User: The target is ribonuclease P protein component 4 from a Thermoplasmatota archaeon.

Target sequence: MARRVKKKVQQQIGEKRINRLFTVAKHQAKQGNIDYANNATRIARRIAMKTTQSLPKHYKHLLCKHCHHYLYPPITCRTRIDNGMKTITCFHCQKHSRYPYKPRK

Starting nanobody, numbered sequentially: EVQLVESGGGLVQPGGSLRLSCAASDYISSFVYIGWYRQAPGKGREFVAAIDSDGDTDYADSVKGRFTISRDNSKNTVYLQMNSLRAEDTAVYYCAALRPRRPGRLYWGQGTQVTVSS

Predicted complex (target, then binder):
Amino acid sequence: MARRVKKKVQQQIGEKRINRLFTVAKHQAKQGNIDYANNATRIARRIAMKTTQSLPKHYKHLLCKHCHHYLYPPITCRTRIDNGMKTITCFHCQKHSRYPYKPRK
Amino acid sequence: EVQLVESGGGLVQPGGSLRLSCAASDYISSFVYIGWYRQAPGKGREFVAAIDSDGDTDYADSVKGRFTISRDNSKNTVYLQMNSLRAEDTAVYYCAALRPRRPGRLYWGQGTQVTVSS
């Protein structure tokens, strides 16, 4: 009981810290401080690993799946939607990531 | 070492136009990104417009339809055409460029002042 409550509380604290770090990353990337944005998301990834959490899906898509650097179009990546596929080209490692793009209707 | 030099700033009335230039000391085709940021007094720097190595462009919502970024590889220059200028566009405008590296780092110009005032 106590061990379960402690883990759940640690994961809730971790989620709030992860959200804050992605807010910082966005702010820094908007200002052109790419190194600071990458540092913020690196810390967020470490928190997720330490608390045995997956990053929420919407944050996972903000990181390059190859080099894990922060993706902020058009500064650090290029996004294309073509024939139902979303292709992200990471400017940091120059690799491509492809995801299905699903229209809402 | 990359050097970026902005020019074309100045004083203009609301509704007017200016064209900014960013001249690079190295081939502009060697950058994955070249873009413009601006910084108004008392505010943080904000993204304005960018052009990537494939020629695709992107714009901040506040400038869409009014600003156009383009490049001329033969002159090693990127341009920002600013139309329908407003007082809120008053800022120092900076050219920024990104080379492939880990982690990514922007190279910055010195800035050029744009003032929109009656």
């Amino acid at each position: 009981m106590a061990r379960r409550v402690k883990k759940k509380v640690q994961q809730q604290i971790g989620e709030k810290r992860i959200n804050r770090l992605f807010t910082v990353a966005k702010h820094q990337a908007k200002q052109g401080n790419i190194d600071y944005a990458n540092n913020a998301t690196r810390i967020a990834r470490r928190i997720a690993m330490k608390t045995t959490q997956s990053l929420p899906k919407h944050y996972k898509h903000l990181l390059c799946k190859h080099c894990h650097h922060y993706l902020y179009p058009p500064i650090t990546c290029r996004t294309r939607i073509d024939n139902g596929m979303k292709t992200i080209t990471c400017f940091h490692c120059q690799k491509h990531s492809r995801y299905p793009y699903k229209p809402r209707k | 070492e990359v050097q970026l030099v902005e020019s074309g700033g100045g004083l203009v009335q609301p509704g007017g136009s200016l064209r900014l230039s960013c001249a690079a000391s190295d081939y502009i085709s060697s950058f994955v990104y070249i873009g413009w940021y601006r910084q108004a007094p008392g505010k943080g720097r904000e993204f304005v417009a960018a052009i990537d190595s494939d020629g695709d462009t992107d714009y901040a919502d506040s400038v869409k339809g009014r600003f156009t970024i383009s490049r001329d590889n033969s002159k090693n220059t990127v341009y920002l055409q600013m139309n329908s200028l407003r007082a809120e566009d008053t800022a120092v405008y900076y050219c920024a460029a990104l080379r492939p590296r880990r982690p990514g780092r922007l190279y910055w110009g010195q800035g050029t002042q744009v003032t929109v005032s009656s």

Model: All structures here are computer models, and their binding effects are predicted, not measured.

User: What do G104Q and L106S do in CDR3?

Model: Predicted affinity is about the same. Ser106 gives up the leucine's contacts with target Gly32 and Ile34, while Gln104, like the glycine, only grazes the target. New polar contacts from binder Tyr33 and Asp58 may offset the losses. The start remains the reference.

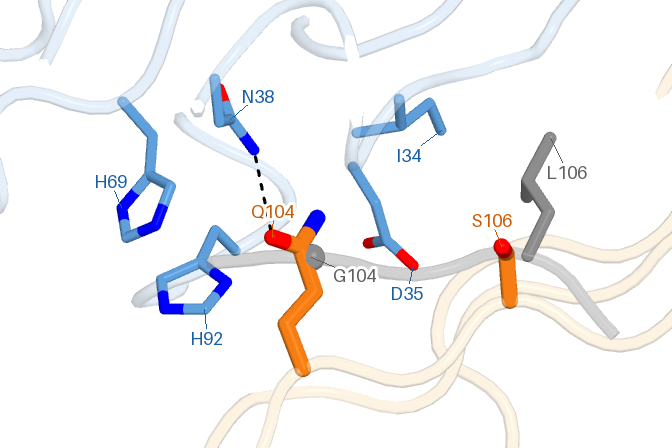
G104Q and L106S near target Ile34, Asp35 and His92, with old side chains gray, new ones orange and target residues blue. The close-ups each come from a single predicted structure, whose polar contacts are dashed; the text follows the consensus of the predictions, so the two can differ.

User: And D56N in CDR2, with R102Y in CDR3?

Model: The design ranks level with the reference, which stays. Asn56 trades a salt bridge to target Arg80 for a hydrogen bond and also touches target Arg78. Position 102 loses only a faint contact with target His92.

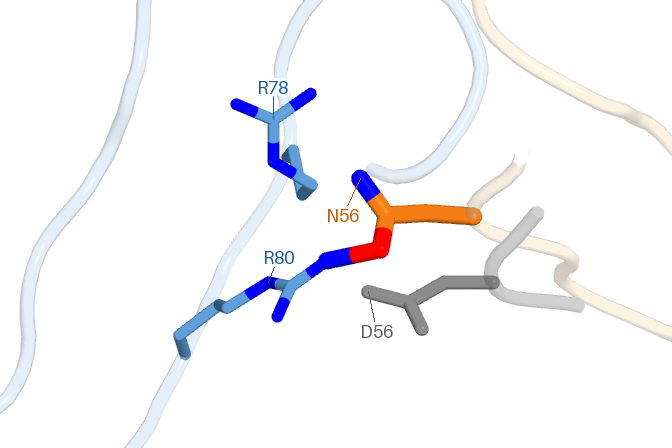
D56N beside target Arg78 and Arg80.

User: What about L98V and R102K, both in CDR3?

Model: They are predicted to bind worse and are dropped. Leu98 lies against target Phe91 in the reference, and valine may be too short to reach it, but this design's placement is too uncertain to tell.

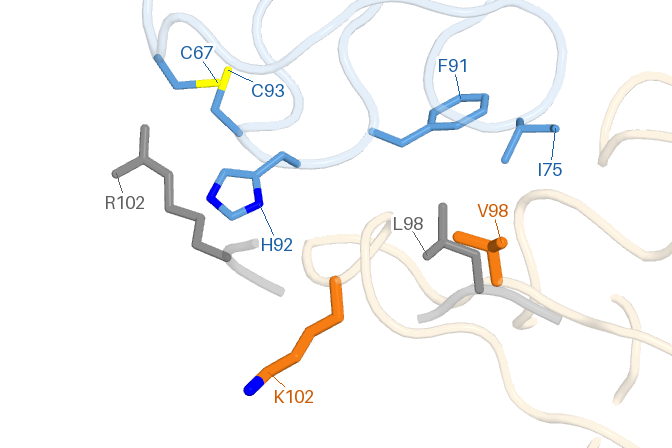
L98V and R102K with target Ile75, Phe91 and His92.

User: How do D54H and L106E fare?

Model: This pair ranks worse and is discarded. It removes the acid paired with target Arg78 and puts a charge where leucine meets target Gly32 and Ile34. Either could hurt, though the model gives no reliable arrangement to inspect.

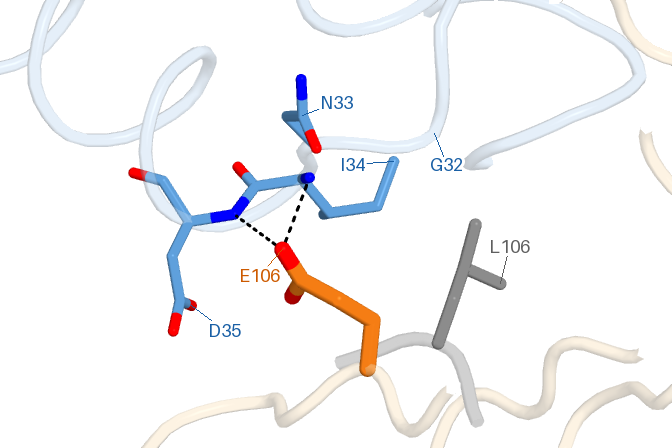
L106E beside target Gly32, Asn33, Ile34 and Asp35.

User: What happens with P103L and L106T?

Model: Predicted affinity is lower, so the reference stays. The original proline rests on target His92 and the leucine on target Gly32 and Ile34. The new complex is too uncertain to show what replaces those contacts.

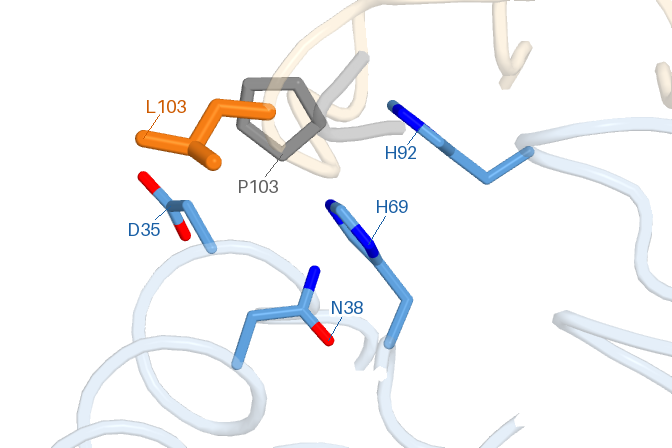
P103L with target Asp35, His69 and His92.

User: And P103A with G104T?

Model: This design is predicted to bind far better and becomes the reference. Ala103 lets go of target His92, but Thr104 hydrogen-bonds to it, where glycine only brushed the surface. Binder Tyr33 gains a hydrogen bond to the target's Ile75 backbone, while binder Asp54 loses its salt bridge. Replacing both proline and glycine may reshape CDR3, and neither change can take sole credit.

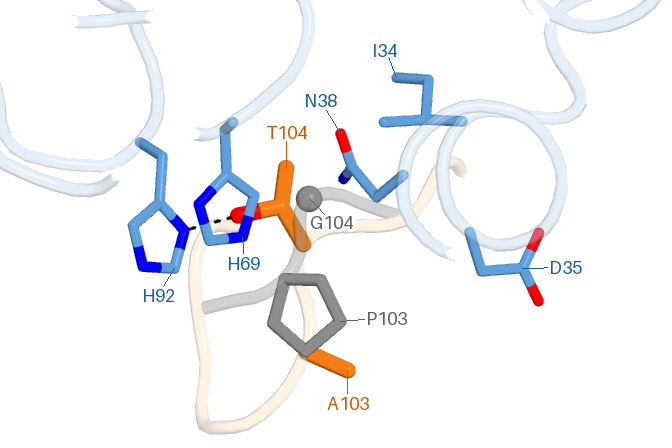
P103A and G104T near target Ile34, Asp35 and His92.

User: From there, what about R102F and T104M?

Model: The ranking hardly moves, so neither is kept. Met104 exchanges the hydrogen bond for close contact with target Ile34, Thr76, Phe91 and His92, plausibly an even trade. Phe102 skims target His92 as the arginine does.

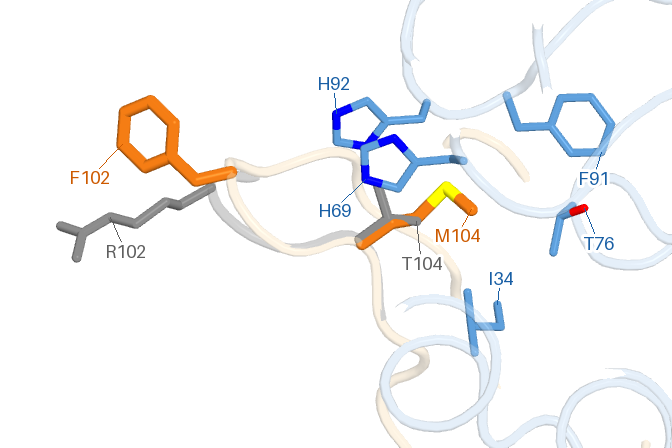
R102F and T104M with target Ile34, Thr76, Phe91 and His92.

User: What does D56N do alongside L106M?

Model: Predicted affinity is much lower, and both are dropped. Asn56 loses the salt bridges to target Arg78 and Arg80, and Met106 keeps target Ile34 but leaves Gly32. Binder contacts with target Ile75 and Phe91 also go. D56N appears earlier in a design that ranks level, which casts suspicion on methionine, though the background differs.

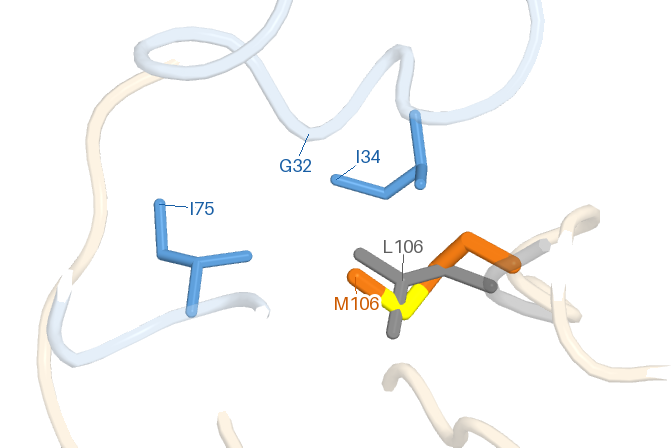
L106M beside target Gly32, Ile34 and Ile75.

User: How about V32R in CDR1, with T104L?

Model: It is predicted to bind about as well, leaving the reference in place. Leu104 swaps the hydrogen bond for the same contacts methionine makes. Arg32 still lies against target Phe91 but brings a positive charge near target Arg78, which could cancel any gain.

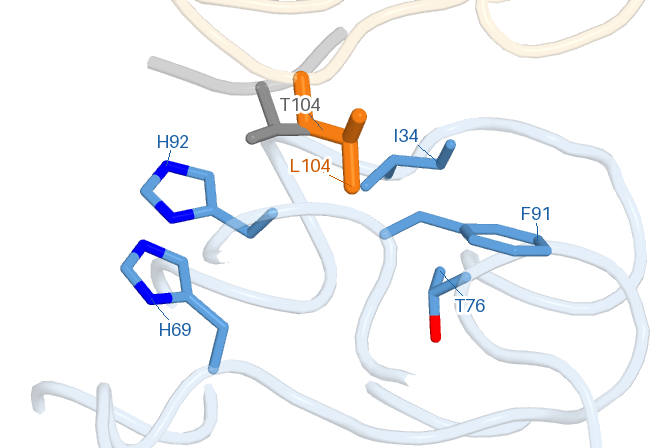
T104L with target Ile34, Thr76, Phe91 and His92.

User: And lengthening the CDR2 acids, with D56E and D58E?

Model: Predicted affinity is essentially unchanged, and the aspartates stay. Both glutamates pair with target Arg80 and give up target Arg78, while position 58 still touches target Pro74. This basic patch seems to accept several arrangements of acids.

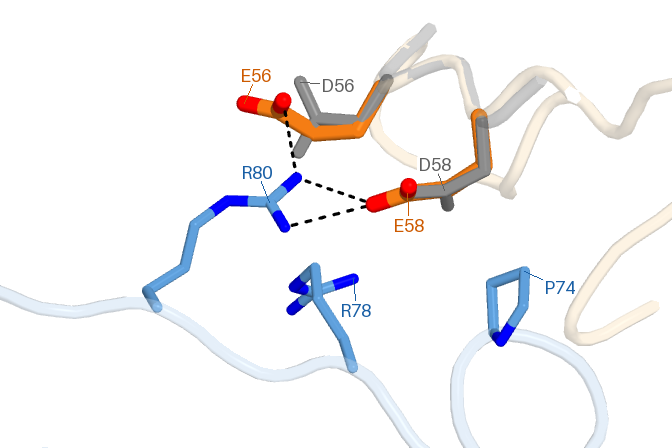
D56E and D58E with target Pro74, Arg78 and Arg80.

User: What about R102S with L106F?

Model: The design ranks far worse and is set aside. Ser102 loses a marginal contact, while Phe106 adds target Ile75 to the leucine's partners. However, binder Tyr33 loses its hydrogen bond to the Ile75 backbone, and binder Leu98 moves from target Phe91 to Ile34. The ring may disturb its neighbours.

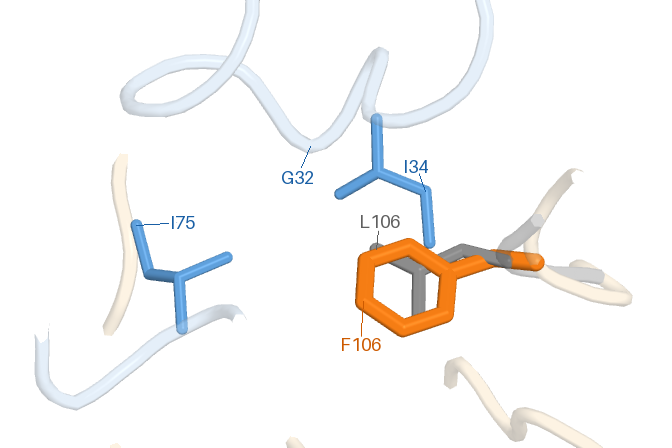
L106F beside target Gly32, Ile34 and Ile75.

User: What comes of D58Q, P100T, R101S and L106E together?

Model: They are predicted to bind far worse, and none is kept. Thr100 and Glu106 gain hydrogen bonds to the target backbone, but Glu106 sits near target Asp35, where repulsion is likely. Gln58 loses the salt bridge to target Arg78, Ser101 drifts off target His92, and binder Tyr33 loses its hydrogen bond. The blame cannot be divided.

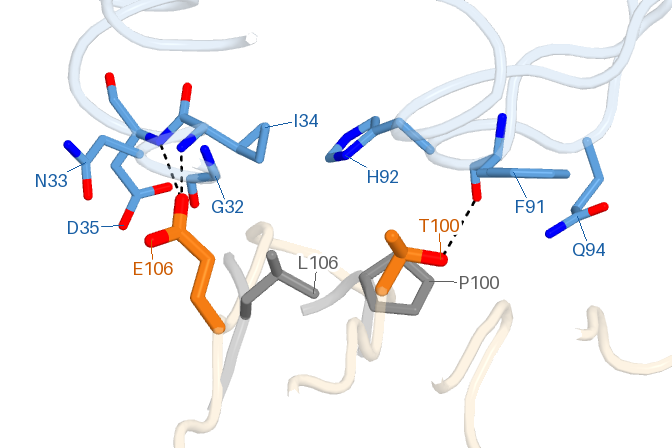
P100T and L106E with target Ile34, Asp35, Phe91 and His92.

User: And V32I, Y33L, D58H and L106F?

Model: Predicted affinity is higher, and all four enter the reference. Ile32 keeps target Phe91, while Leu33 covers target Ile75 and Phe91 without the tyrosine's hydrogen bond. His58 keeps target Pro74 but loses its salt bridge, as binder Asp54 pairs with target Arg78 and Arg80. Phe106 again reaches target Ile75. Perhaps its ring fits better with a smaller residue at 33, but no design isolates that.

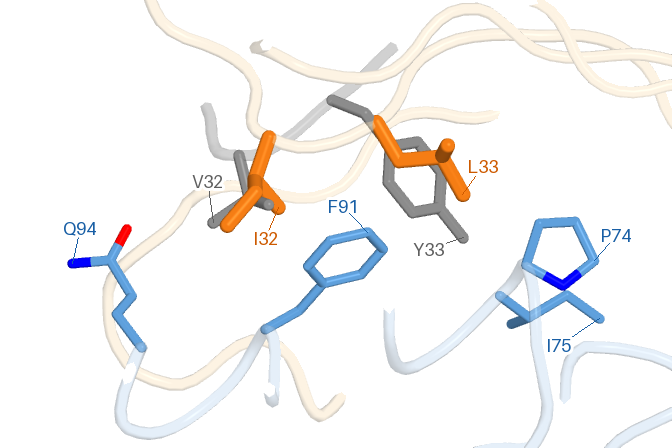
V32I and Y33L with target Pro74, Ile75 and Phe91.

User: What do D56L and T104D do?

Model: They rank about the same and are not adopted. Leu56 gives up target Arg80, which binder Asp54 also pairs with in the reference. Asp104 loses target His92 but keeps a backbone-to-backbone hydrogen bond with target Asp35, which needs no particular side chain.

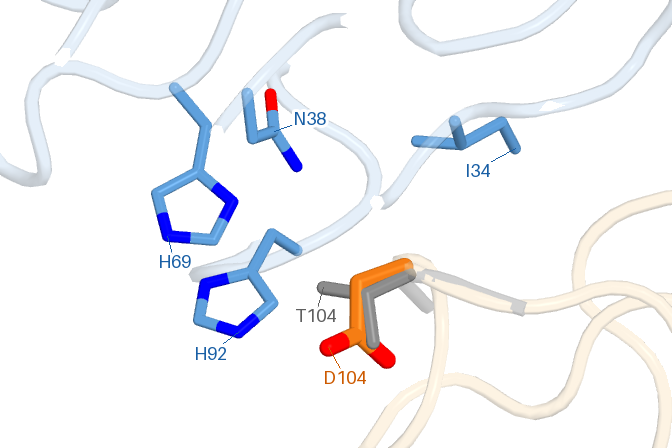
T104D with target Ile34, Asn38, His69 and His92.

User: How do L33A and R102P compare?

Model: They rank worse, so the reference holds. Alanine loses target Ile75 and Phe91, probably leaving a hydrophobic gap. Pro102 gives up little direct contact but may bend CDR3, since binder Thr104 loses its backbone bond to target Asp35.

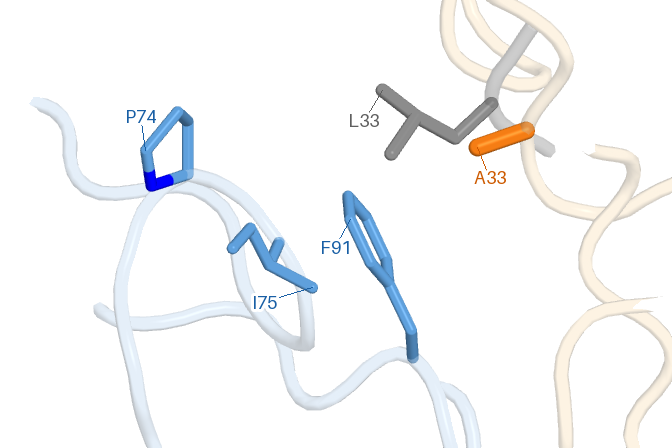
L33A with target Pro74, Ile75 and Phe91.

User: And D54N with R105M in CDR3?

Model: Predicted affinity stays level, and neither is kept. Asn54 still touches target Arg78 and Met105 still touches target Asp35, but their salt bridges are gone. Those charge pairs seem dispensable here, perhaps because water competes for them.

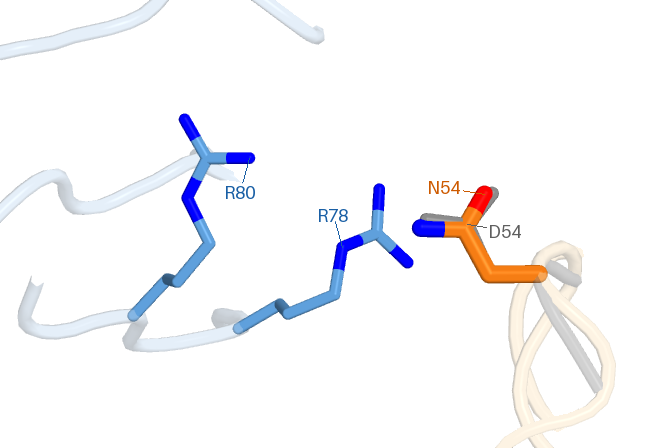
D54N beside target Arg78 and Arg80.

User: What about I32V and L98V?

Model: The design is predicted to bind worse and is dropped. Val32 still reaches target Phe91, but Val98 loses the leucine's contact with target Ile34. Both designs containing L98V rank worse, suggesting that length matters there, although it never changes alone.

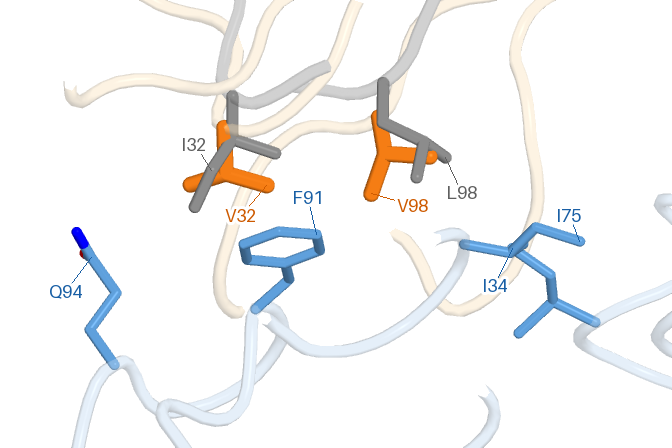
I32V and L98V with target Ile34, Ile75 and Phe91.

User: Which design is best overall, and what does this target want?

Model: The best carries V32I, Y33L, D58H, P103A, G104T and L106F. It ranks far better than the start, with moderate confidence in its modelled interface.

Final sequence: EVQLVESGGGLVQPGGSLRLSCAASDYISSFILIGWYRQAPGKGREFVAAIDSDGDTHYADSVKGRFTISRDNSKNTVYLQMNSLRAEDTAVYYCAALRPRRATRFYWGQGTQVTVSS

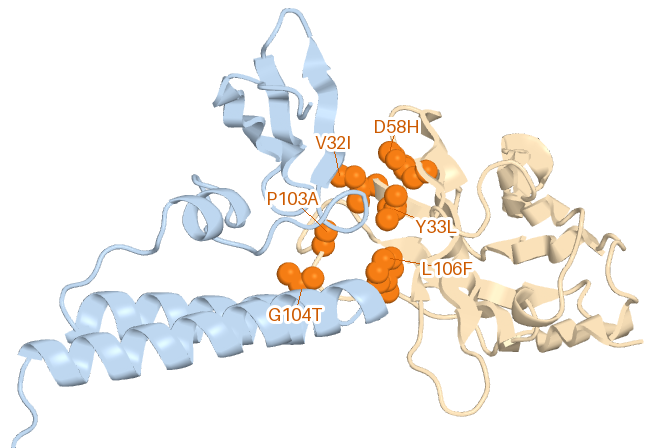
The final complex, with the target pale blue, the binder pale orange and changed side chains as orange spheres.

The predictions favor hydrophobic cover for target Ile34, Ile75 and Phe91, supplied by binder Ile32, Leu33, Leu98 and Phe106, with that phenylalanine favored only alongside Ile32, Leu33 and His58. Framework Tyr37, Arg45, Phe47 and Trp108 support the interface around target Gln31, Gly32 and Pro74.

In CDR3 they favor Ala103 paired with Thr104, after which position 104 tolerates varied side chains. Acids at binder positions 52, 54 and 56 suit target Arg78 and Arg80, though Asp54 and Asp56 each appear replaceable in the best design. Judging from combined changes, the things to avoid are alanine at 33, valine at 98 and glutamate at 106 beside target Asp35.